The starting design is a 64-residue minibinder that lays a strand along the edge of a sheet in its target, a dienelactone hydrolase domain-containing protein from Alphaproteobacteria, with a helix resting on either side. All structures and binding effects described here are computed rather than measured.

Target sequence: MGFAAHLPASGEVMVVGYSSGAIFAEALLSIVPERFAGAVLLRPEPLSSNFRFPGMPAKPILIVAGKHDERRRHDDAAVLTQQLKKAGAVVSLHVVDAGHGWAGRNTDVTLARSCLATVATDQRALLA

Starting design: MKKIHEYIAYDLESAIKALDKVKDGDLNFIVINGKNPNGISKEEAEEEKREFKEFVRKMKEGLQ

Structure prediction before any mutation:
Amino acid sequence: MGFAAHLPASGEVMVVGYSSGAIFAEALLSIVPERFAGAVLLRPEPLSSNFRFPGMPAKPILIVAGKHDERRRHDDAAVLTQQLKKAGAVVSLHVVDAGHGWAGRNTDVTLARSCLATVATDQRALLA
Amino acid sequence: MKKIHEYIAYDLESAIKALDKVKDGDLNFIVINGKNPNGISKEEAEEEKREFKEFVRKMKEGLQ
Repeated sequence: MGFAAHLPASGEVMVVGYSSGAIFAEALLSIVPERFAGAVLLRPEPLSSNFRFPGMPAKPILIVAGKHDERRRHDDAAVLTQQLKKAGAVVSLHVVDAGHGWAGRNTDVTLARSCLATVATDQRALLA
Repeated sequence: MKKIHEYIAYDLESAIKALDKVKDGDLNFIVINGKNPNGISKEEAEEEKREFKEFVRKMKEGLQ
């Protein structure tokens, strides 16, 4: 049982990465996890098949995968999800009806915004 | 939250530099579109940048 890592006195920082940017966001999470209150990873893939993230107890992470994404392996999102869960993150995985590009009807936007709003609310409650 | 700051980066180095610019006491987003331009046309790359910026704008709407 662990509390979430305490953030520095700096402002709340979220990383949001798309495609290769999601891979870069994973790299940042692996190097300086304490700098981020959470992450949104859109169309990600694992850094490697057996990658081990540093501890991130209770860190909220959203993964949005495309059901028909020809640029990702079918199990990429599930593998990444388990890697992050092993590090203690709270991972939400959504598989949307899209390829590598954006899903219709602002689905990716809606999911990302909901995640960010939840994290902003939780940060206020934690700091109070 | 009084202010929201966004930092859009298109590579890892720029994203790392953005961490030095975050504003204490505010909400900060480091937003990375690392889609590799290799293998796509210049026109496709510019369209993806426009779509990504629109995604970021829409994502910010409604945050408080």

The binder's N28, I30 and I32 form backbone hydrogen bonds with target E12, M14 and V16. Its first helix places L12 against target F24 and L28, while its second sets F55 among target L42, W102, D108, V109 and A112. Each mutant carries replacements in the binder and is compared with the incumbent, the best design so far.

The first mutant is I30E/K35V. I30 lies against target V13 and pairs with the target strand, while loop residue K35 grazes target S20. Introducing the pair leaves predicted affinity about unchanged, and the starting design stays. E30 retains the V13 contact, but strand pairing is lost at binder positions 28 and 30. New contacts, including a salt bridge from binder D20 to target R35, may compensate.

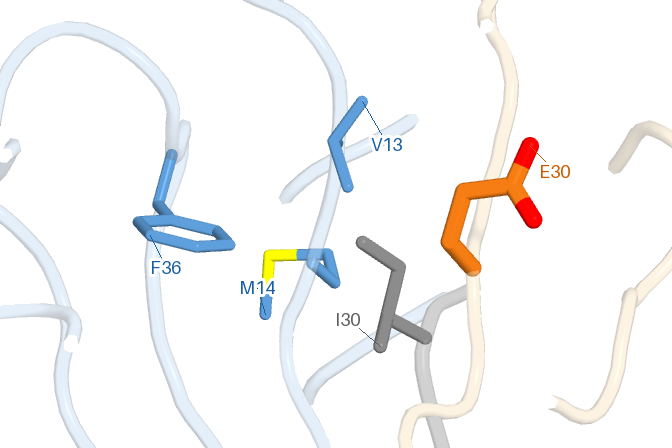
I30E beside target V13, M14 and F36, with the old side chain gray, the new one orange and target residues blue. Each close-up shows one of several predicted models, with close polar atoms joined by dashes; only those that persist from model to model count as bonds in the text.

In V22Y/E51K, loop residue V22 starts against target V13 and helical E51 against target W102. Should these replacements be adopted, the target is expected to be held more weakly. No reliable pose emerges, so crowding by tyrosine and the charge reversal remain only possible causes.

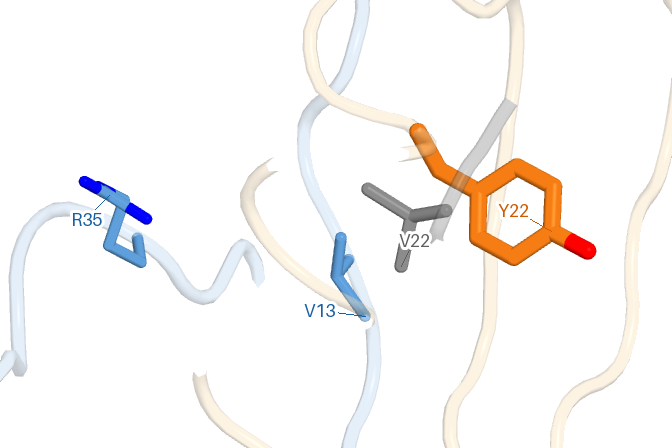
V22Y with target V13 and R35.

D11F/V31L alters a loop aspartate with no stable target contact and a strand valine that brushes target V16. The prediction points to a loss in affinity. The mutant cannot be placed with confidence, and the sparse original contacts do not explain why.

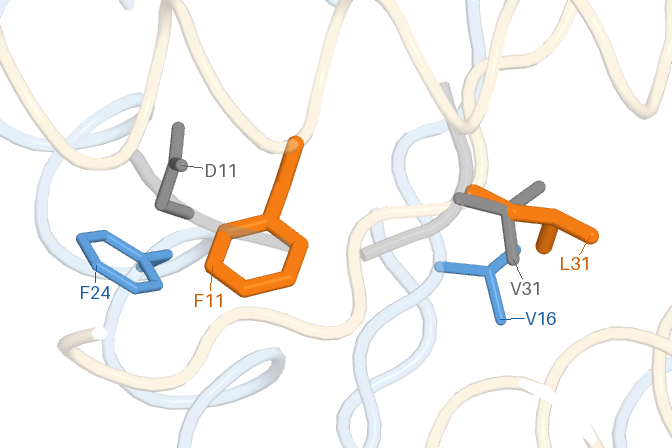
V31L and D11F with target V16 and F24.

D24L/D26H changes two loop aspartates, the first resting on target S10 and the second skimming target E12. Introducing it has no appreciable effect on computed affinity, so it is set aside. L24 meets target P8 and H26 stays marginal, suggesting a tolerant periphery.

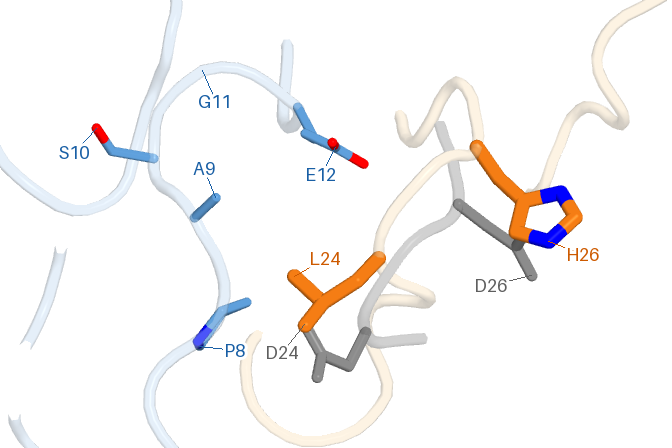
D24L and D26H with target P8, S10 and E12.

D26E/N28Y revisits D26 and replaces the strand asparagine that touches target V13 and pairs with target E12 and M14. With it adopted, the target is predicted to be held more tightly, and the mutant becomes the incumbent. E26 remains peripheral, while Y28 lies against target M14 and L116. Some strand pairing is lost, but binder E44 reaches target R71 and binder E48 hydrogen-bonds to target S19. The gain may reflect both aromatic packing and this resettling.

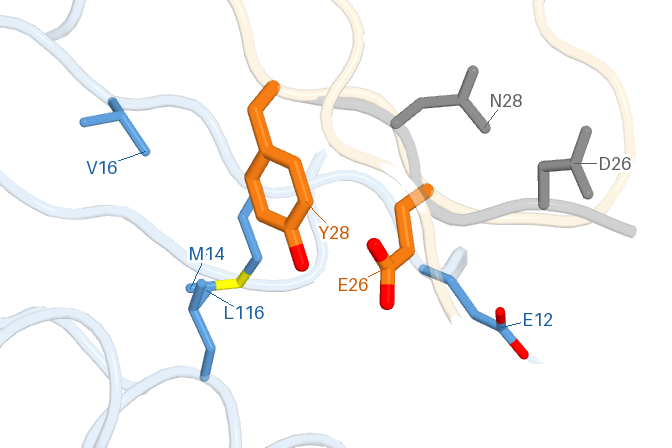
N28Y and D26E with target E12, M14, V16 and L116, the old binder superimposed on the new pose.

Next comes L12W/E51F. L12 covers target F24, A27 and L28, and E51 touches target Y18 and hydrogen-bonds to target W102. The modelled result is a large loss in affinity. W12 reaches target I31 and F51 spreads toward target L42 and D108, but the hydrogen bonds to W102 disappear. Added bulk may be poor compensation for those bonds, although tryptophan could also be responsible.

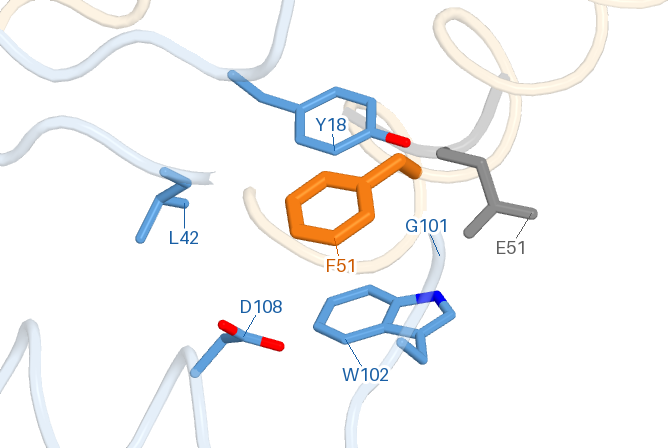
E51F with target Y18, L42, G101, W102 and D108.

F55L/L63W acts on the second helix, where F55 occupies the pocket beside target W102 and L63 leans on target R113. Introducing it sharply decreases predicted affinity and leaves no dependable pose. Leucine may underfill the pocket, but the effect of W63 cannot be separated.

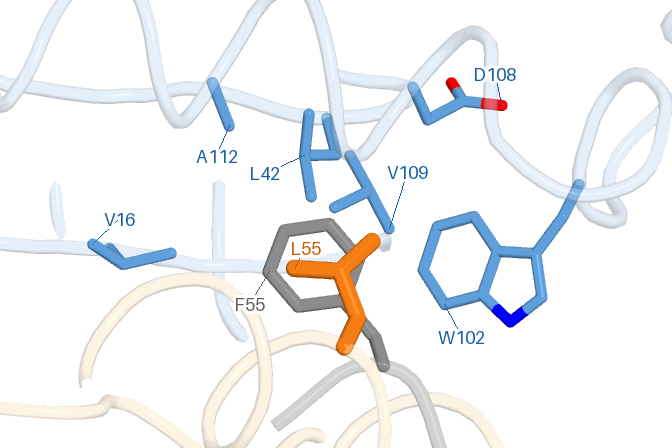
F55L with target L42, W102, D108, V109 and A112.

In the same helix, F52M/M59F replaces a ring lying on target V16, G17 and Y18 and a methionine touching target V109, A112, R113 and L116. Should it be adopted, a tighter hold on the target is expected, and it is carried forward. M52 keeps V16 and Y18, and F59 keeps V109, A112 and R113. With no new partners, the contacts leave the gain unexplained, though a better shape fit is plausible.

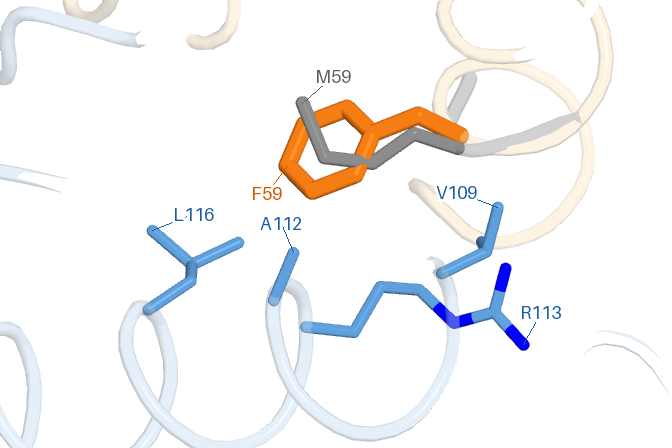
M59F with target V109, A112, R113 and L116.

L12A/P37V changes the leucine now spanning target F24, A27, L28 and I31, along with a loop proline lacking any persistent contact. The computed verdict is a steep fall in affinity. A12 retains only F24, and V37 hardly reaches target S20. Alanine probably leaves the hydrophobic patch uncovered, although removing proline may also loosen the loop.

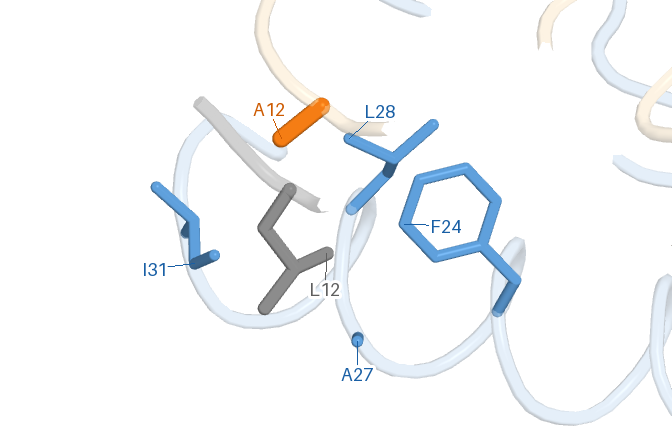
L12A with target F24, A27, L28 and I31.

L19K/E51M concerns the first-helix leucine against target R35 and F36 and the glutamate bonded to target W102. Introducing it decreases predicted affinity. K19 touches target V13 instead, and M51 keeps only the backbone hydrogen bond to W102. Lysine may be unwelcome near arginine, and methionine cannot reproduce a carboxylate's bonding.

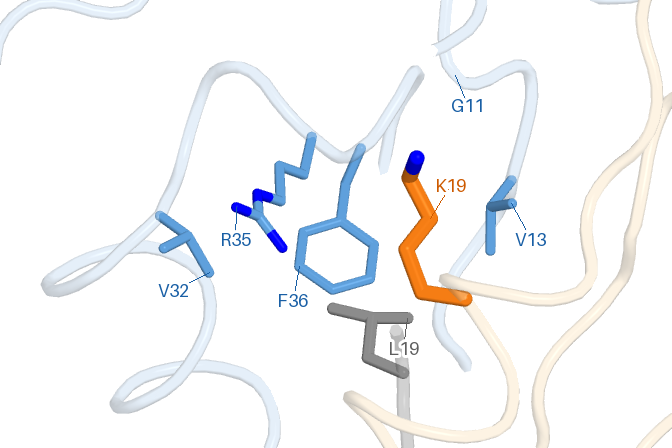
L19K with target V13, R35 and F36.

In I40V/E48K, loop residue I40 only grazes target S20 and R71, whereas helical E48 hydrogen-bonds to target S19 and S20 and forms a salt bridge with R71. With these replacements, the target is expected to be held far more weakly. No credible pose remains, plausibly because lysine brings positive charge to a site suited to an acid.

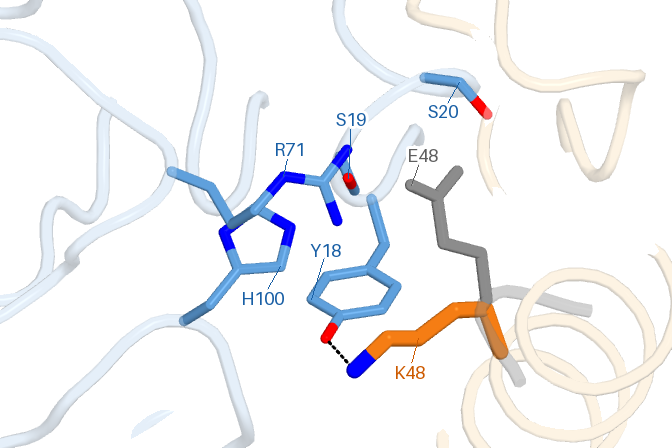
E48K with target Y18, S19, S20, R71 and H100.

I16E/F55I alters a first-helix isoleucine at the fringe of target L28 and I31, together with the pocket phenylalanine. The prediction indicates a large loss in affinity, with the pose uncertain. Isoleucine, like leucine, may fail to substitute for the ring, while E16 adds charge near a nonpolar surface.

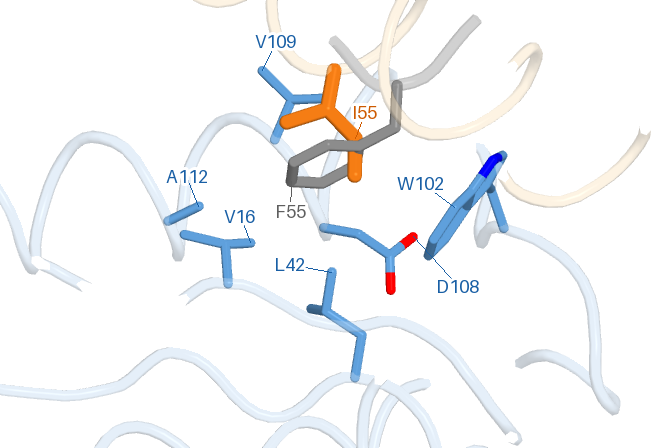
F55I with target L42, W102, V109 and A112, the mutant superimposed on the earlier design's pose.

E48R/F55G replaces both the glutamate facing target R71 and the ring beside target W102. Introducing it greatly decreases computed affinity, and no convincing pose is found. Charge repulsion and an emptied pocket would each fit the earlier mutants, and glycine may also destabilize the helix.

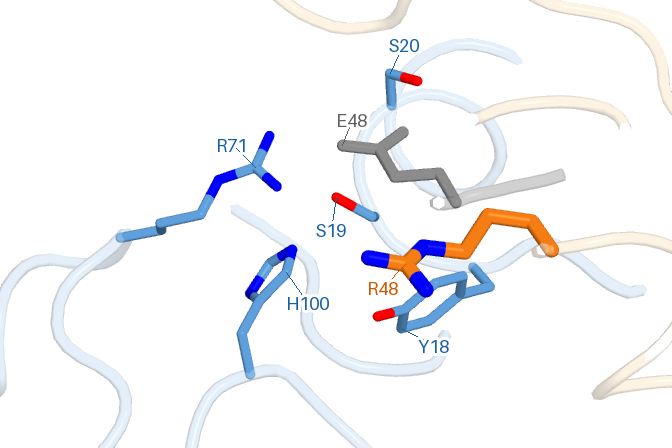
E48R with target Y18, S19, S20 and R71, the mutant superimposed on the earlier design's pose.

I32P/G62E changes a loop isoleucine that by now has no lasting contact and a second-helix glycine just within reach of target R113. Should it be adopted, the target is predicted to be held more tightly, so it becomes the incumbent. P32 skims target Y18, S20 and G21, while E62 forms a salt bridge with R113 and a hydrogen bond to target N106. Charge pairing is the more evident explanation, though proline may help by stiffening the loop.

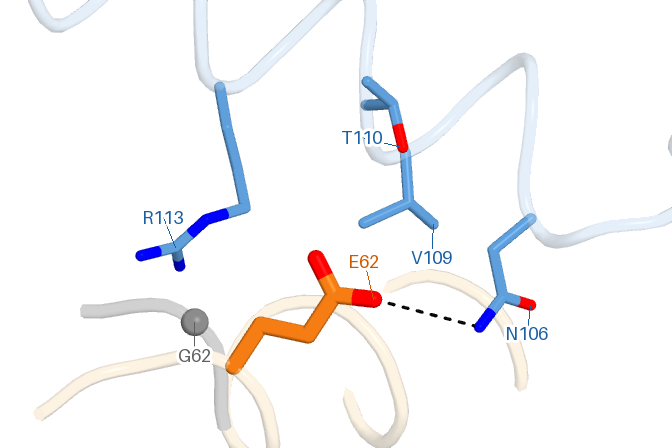
G62E with target N106, V109, T110 and R113.

In D20E/F59L, D20 begins in a salt bridge with target R35, and F59 against target V109, A112, R113 and L116. The modelled outcome is a severe loss in affinity. The binder adopts another pose, with E20 near target R105 and V109 and L59 on target L28. These conservative replacements apparently undermine the original arrangement, but their shares are unknown.

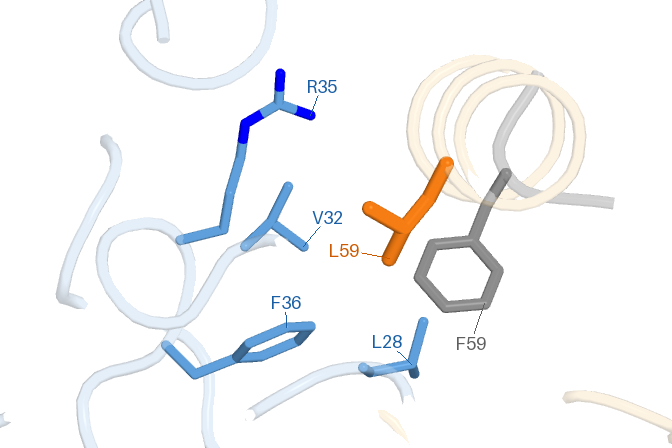
F59L with target L28, V32, R35 and F36, the old binder superimposed on the new pose.

A9L/L12F enlarges a loop alanine touching target F24 and the leucine covering target F24, A27, L28 and I31. Introducing it increases predicted affinity, and it is kept. Both positions retain their partners, and binder I30 gains target A25. The larger side chains probably cover the patch more fully. The tryptophan mutant may have overfilled it, or may have suffered from E51F instead.

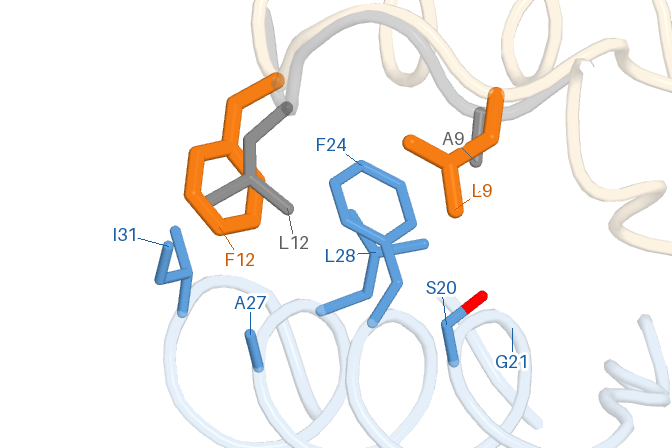
L12F and A9L with target F24, A27, L28 and I31.

This mutant is the best overall, combining D26E/N28Y, F52M/M59F, I32P/G62E and A9L/L12F. Its interface is modelled with confidence, and its predicted binding is far better than that of the starting design.

Final design: MKKIHEYILYDFESAIKALDKVKDGELYFIVPNGKNPNGISKEEAEEEKREMKEFVRKFKEELQ

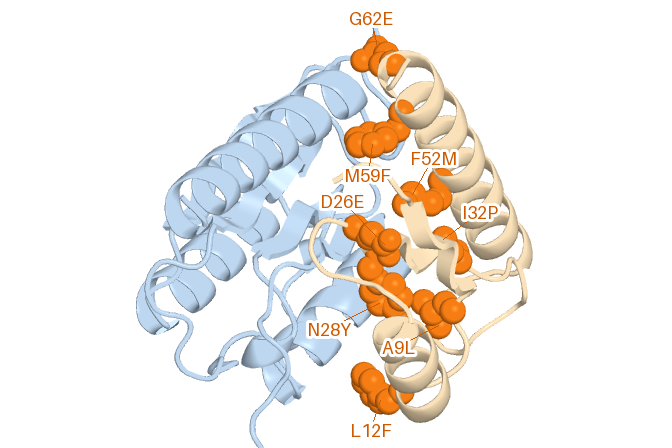
The final complex, with the target pale blue, the binder pale orange and side chains differing from the start as orange spheres.

For this target, the predictions favor a paired strand flanked by well-filled hydrophobic sites, although no replacement is tested alone. Binder Y28 and I30 pair with the target strand around M14 and V16. Binder L9 and F12 cover the patch around target F24, and binder L19 rests on target R35 and F36. On the second helix, phenylalanine is preferred at position 55, beside target W102, and at position 59, over target V109 and L116.

Acidic side chains suit the polar margins: binder D20 faces target R35, binder E44 and E48 face target R71, binder E62 faces target R113, and binder E51 hydrogen-bonds to target W102. The predictions argue against shrinking binder positions 12, 55 or 59, placing positive charge at 19 or 48, and giving up the glutamate at 51.